# Minibinder mutations against an SDR family oxidoreductase

The target is an SDR family NAD(P)-dependent oxidoreductase from Gammaproteobacteria.

Target sequence: MTESTNNMVWRDGVAVITGAASGIGEALARHAACELGMKVVLADIAEQPLQALAAELSEQGCEVLALRTDVADAASMIQLAEKTRSHFGDVTLLINNAGIETLGFSWEIPAAQWDKILRVNIHGVVNGVNAFAGAMLDSGKRCVIANMSSIAGISISPIQASYVMSKHAVLSFTECLHLEMAMKSDKVQVSAVLPGPVKTKIFAAVAQQHDPVVAEHHQTMIDLLEANGMTAQAAAETIFEQLGKGQFWVSTHPEMTAMMAKQRAANLASLATPLMAMDSAFKVD

Starting binder: GNRDAVFDLFDELARMERRLRREGGDDPEEIDEAIDELRDKVRDADFSDDDEEEILAIIDRKEAKIRRGPIPFMALFFILKIVLIFLFFR

All structures and binding effects described here are computed predictions, not measurements.

## I79V, F86L and F88W

This mutant is a poorer predicted binder than the starting design. Binder Phe86 lies against target Pro197, Met221, Leu224, Leu225 and Asn228, whereas leucine reaches only Leu224 and Asn228. Binder residue 88 trades target Met259 and Met278 for Phe282, and residue 79 trades Glu216 for Thr220. Thinner hydrophobic packing may be the cost, though no mutation is tested alone.

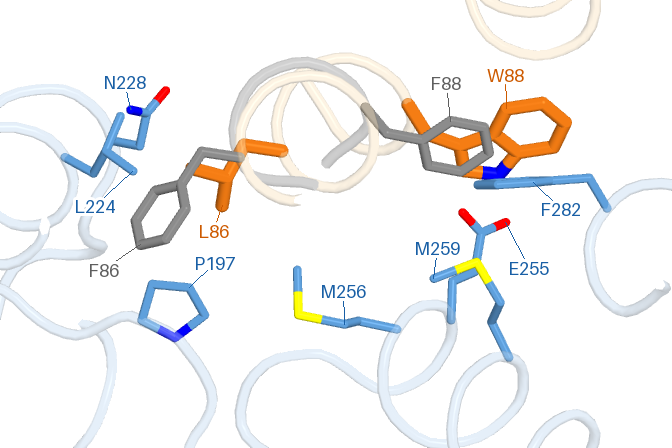
F86L and F88W near target Pro197, Leu224, Met259 and Phe282, with old side chains gray, new ones orange and target residues blue. Each close-up shows one of several predicted models, with close polar atoms joined by dashes; some don't hold up in repeat predictions, and the text doesn't count them.

## I79R

With I79R, the design is expected to be a weaker binder. Ile79, in the binder's fourth helix, rests against target Glu216. Arginine could in principle pair with that acid, but the mutant has no reliable docked structure, so contacts cannot explain the result.

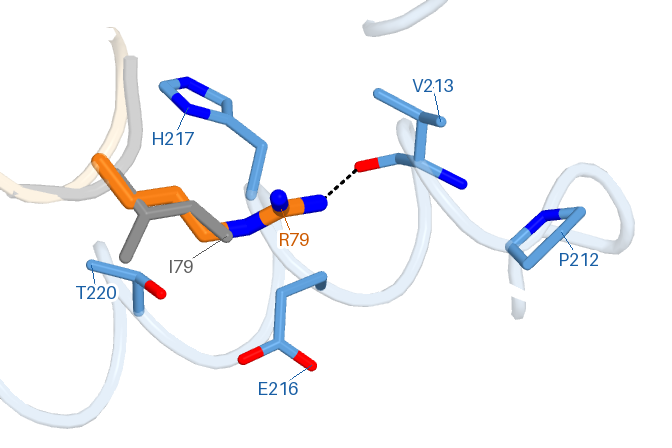
I79R with target Glu216, His217 and Thr220.

## R3V, K65L and F86V

Together these give a poorer predicted binder. They remove the side chains behind binder Arg3's salt bridge to target Glu255, Lys65's bridge to Glu216 and Phe86's broad hydrophobic contact. Any of these losses could matter, and the mutant's placement is too uncertain to show new contacts.

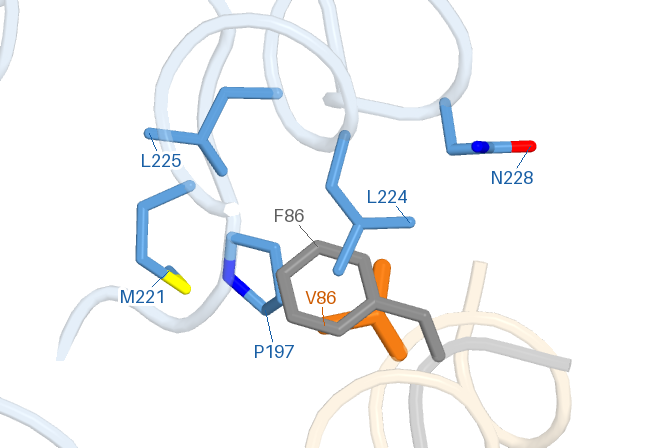
F86V with target Pro197, Met221, Leu224 and Leu225.

## A75L, F78H and I82L

This combination is expected to be a stronger binder and becomes the running best. All the mutations lie in the binder's fourth helix. Leu75 adds target Glu216 to alanine's contact with Val213. His78 keeps phenylalanine's contacts with target Pro158 and Met276, gives up Ile159 and hydrogen-bonds to His217. Leu82 settles against target His217, Met221 and Met276, which isoleucine only grazed. Closer packing and the new bond may both contribute.

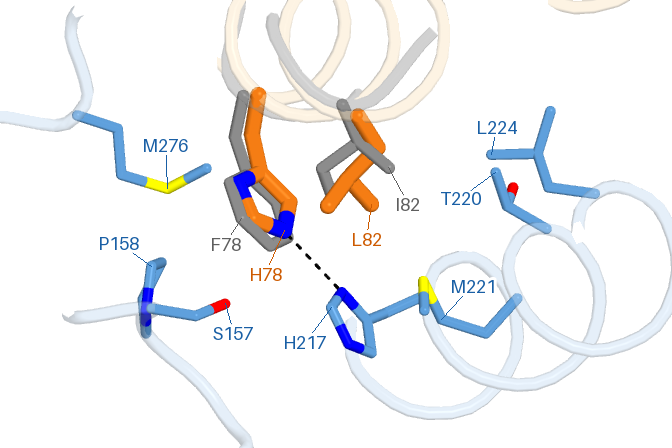
F78H and I82L with target Pro158, His217, Met221 and Met276.

## F10W

Predicted binding is about unchanged, so the running best stays. In the binder's first helix, tryptophan adds target Met276 to phenylalanine's contacts with Ala277 and Met278. Binder Val6 and Lys81 lose their own contacts with these methionines, perhaps cancelling the gain.

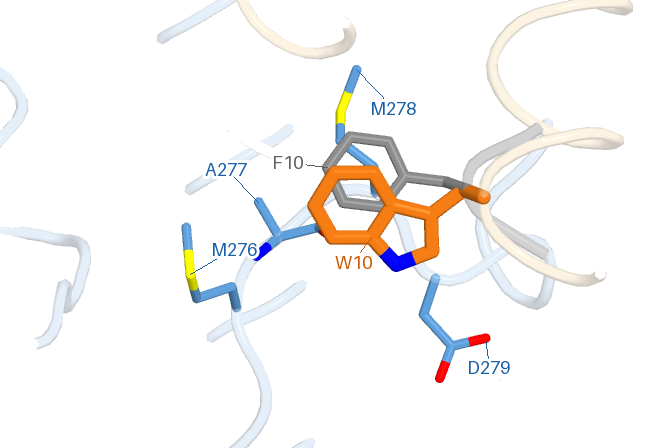
F10W with target Met276, Ala277 and Met278.

## L82S

The serine mutant is a far poorer predicted binder. Binder Leu82 fits against target His217, Met221 and Met276, while serine only brushes Leu224 and Met276. A small polar side chain probably leaves this largely hydrophobic site unfilled.

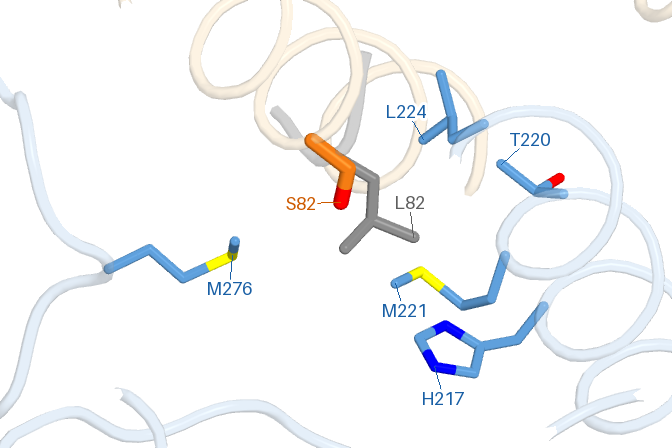
L82S with target His217, Met221, Leu224 and Met276.

## F7W

F7W is expected to bind about as well as the running best and is not kept. Both rings at binder position 7 touch target Met259, Met278, Asp279, Ser280 and Lys283, so the extra bulk finds no new partner.

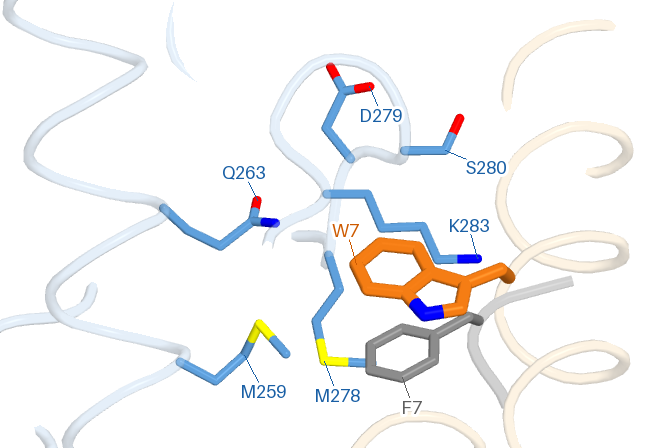
F7W with target Met259, Met278, Ser280 and Lys283.

## K62I, K65E and I79M

A far weaker binder is expected from this set. Lys62 and Lys65, in the binder's third helix, both form salt bridges with target Glu216. Both bridges disappear, and Glu65 puts a negative charge beside that acid. This probably outweighs binder Arg61's new bridges to target Glu216 and Asp223, and Met79's added reach to His217 and Thr220, though the effects are not separated.

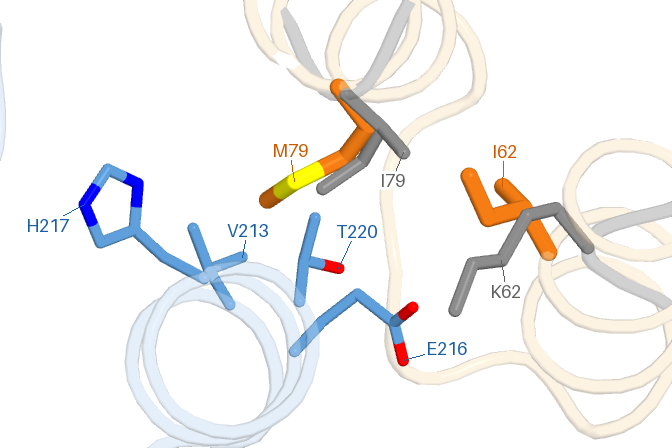
I79M and K62I with target Glu216, His217 and Thr220.

## I79H

This mutant is a better predicted binder and takes over as the running best. Where binder Ile79 touched only target Glu216, histidine also meets His217 and Thr220 and hydrogen-bonds to His217. A compact polar ring seems to suit this polar stretch of helix.

The binder also shifts on the target, which may supply part of the gain. Its Asp11 now hydrogen-bonds to target Ser280 and its Glu17 to the Met276 backbone, while Val6 and Phe7 leave Met278.

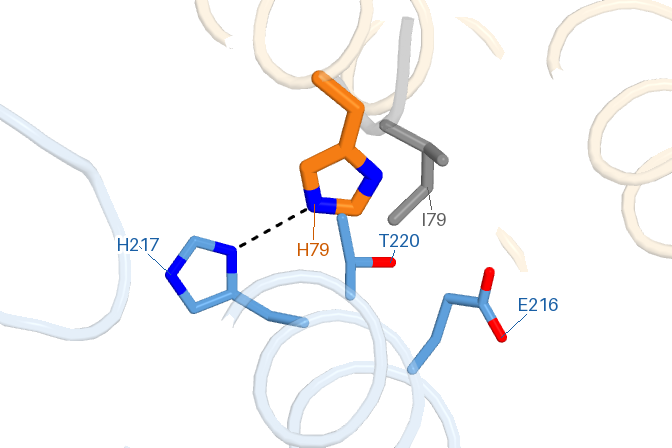
I79H with target Glu216, His217 and Thr220.

## K65L, H78Y and K81M

The result is a poorer predicted binder. In the shifted running best, binder His78 hydrogen-bonds to target Ser157, and tyrosine preserves that bond. However, binder Leu65 cannot form lysine's salt bridge to target Glu216, and Met81 loses lysine's hydrogen bond to the Met276 backbone. Binder Leu82 also leaves target Met221. These losses are plausible causes, but none is isolated.

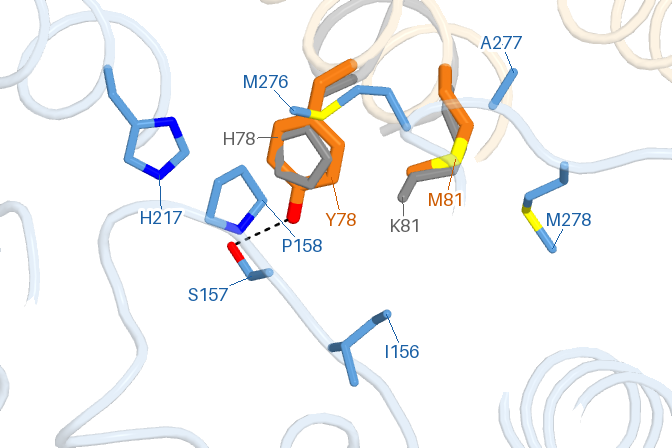
H78Y and K81M with target Ser157, Pro158, Met276 and Met278.

## L75A, H78F and H79Q

This mutant is expected to be a far weaker binder. Binder position 75 loses its contact with target Ile159, Phe78 cannot hydrogen-bond to Ser157, and Gln79 touches only Glu216, without the bond to His217. The binder moves again, and its Glu17 parts from target Leu275 and Met276. The fourth helix's polar contacts and packing probably work together to hold the earlier position.

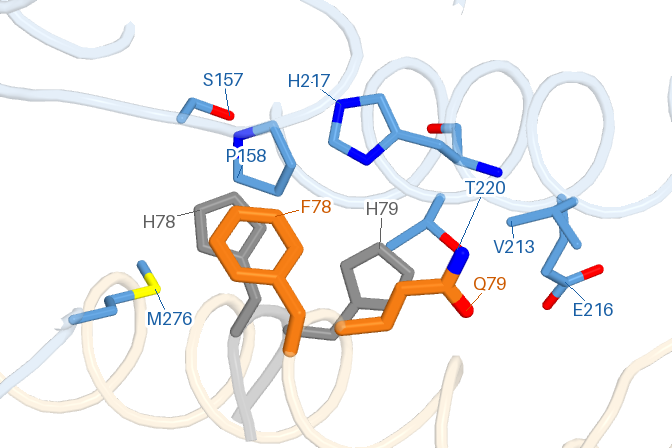
H78F and H79Q with target Ser157, Glu216, His217 and Met276.

## F10M, E30S and L87R

These mutations make a better predicted binder and are carried forward as the running best. The mutated residues' contacts do not explain why. Binder Met10 touches target Met278 as phenylalanine did, residue 30 has no lasting target contact in either form, and residue 87 still only skims Asn228. Elsewhere, binder Phe77 gains target Met276 and Phe86 gains Ile151, so the benefit may be indirect.

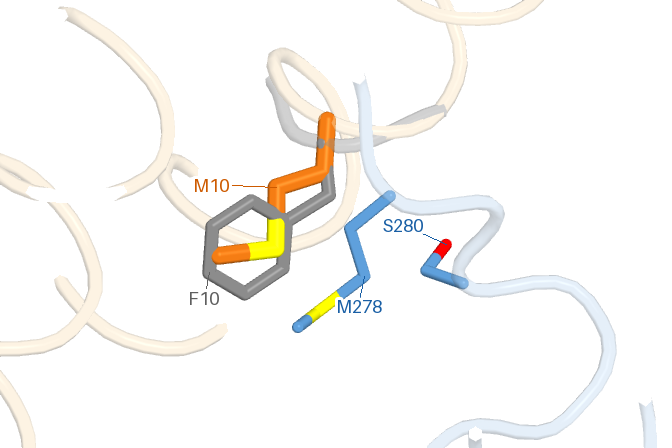
F10M with target Met278 and Ser280.

## F7E, P70L and I85L

Predicted binding stays about level, and the running best is retained. Binder Glu7 keeps the backbone hydrogen bond to target Ser280, which needs no aromatic ring, and trades Lys283 for Met259. Binder Leu70 loosens proline's contact with target Pro212. Leu85 exchanges target Met256 and Met259 for Met260 while holding Met278, so it stays among methionines.

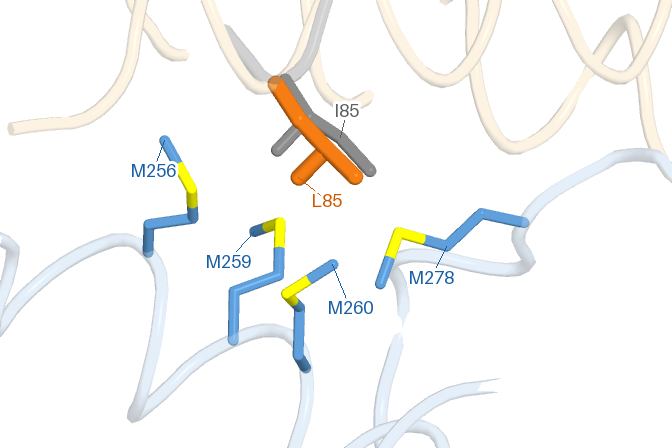
I85L with target Met256, Met259, Met260 and Met278.

## F7E, M74L and K81N

This set is neither a better nor a poorer predicted binder and is left behind. Binder Glu7 now touches target Phe282 instead of Ser280 and Lys283, and residue 74 remains marginal to Met276. Binder Asn81 loses lysine's bond to the target Met276 backbone, but His78 picks one up and Asp8 pairs with target Lys283, possibly compensating.

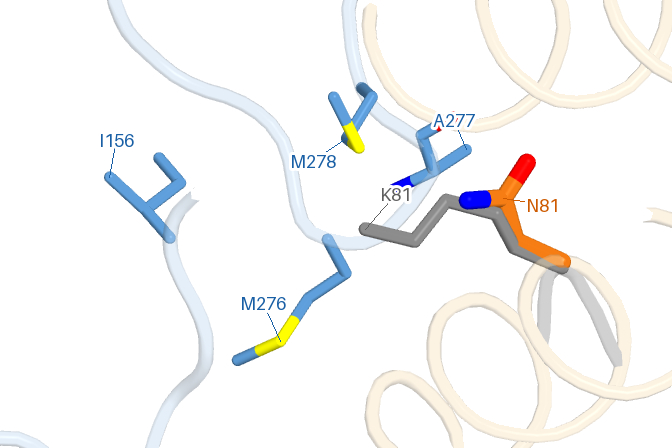
K81N with target Met276, Ala277 and Met278.

## R21L, K81N and I85L

The mutant is expected to be a comparable binder, leaving the running best in place. Binder residue 21 makes only glancing contact with target Leu275 in either form. Binder Asn81 hydrogen-bonds to the backbone of target Met278 instead of Met276, and Leu85 again meets Met260 and Met278. Replacing contacts with similar ones may explain the even result.

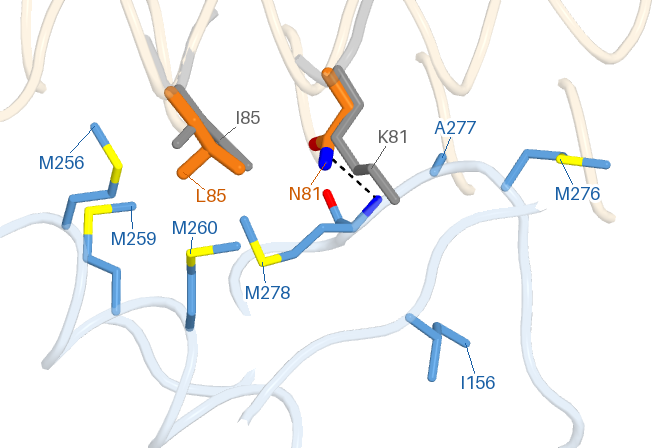
I85L and K81N with target Met256, Met260, Met276 and Met278.

## The final design

The overall best carries F10M, E30S, A75L, F78H, I79H, I82L and L87R. It is a far better predicted binder than the starting design, with a confidently modelled interface.

Final binder: GNRDAVFDLMDELARMERRLRREGGDDPESIDEAIDELRDKVRDADFSDDDEEEILAIIDRKEAKIRRGPIPFMLLFHHLKLVLIFRFFR

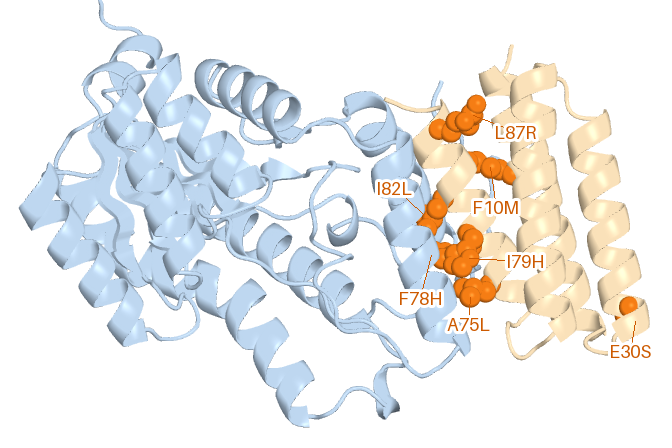
The whole final complex, with the target pale blue, the binder pale orange and side chains that differ from the start as orange spheres.

## What the predictions favor

The binder's fourth helix carries much of the interface, and single mutations give the clearest guidance there. The predictions favor histidine at 79, hydrogen-bonded to target His217, and a substantial hydrophobic residue such as leucine at 82, against Met221 and Leu224.

Combined mutants give less certain support to binder Leu75 against target Ile159, His78 beside Ser157, and the large Phe86 ring near Pro197 and Leu224. They also favor lysines at binder positions 62 and 65, facing target Glu216. Hydrophobic residues at binder 10 and 85 appear to suit the target's methionines, as does a hydrogen-bonding side chain at 81 for the nearby backbone. Binder position 7 is comparatively tolerant.

The predictions argue against serine at binder position 82 and arginine at 79. More tentatively, they disfavor shrinking Phe86 or placing a negative charge beside target Glu216. Tryptophan at binder 7 or 10 brings no predicted advantage.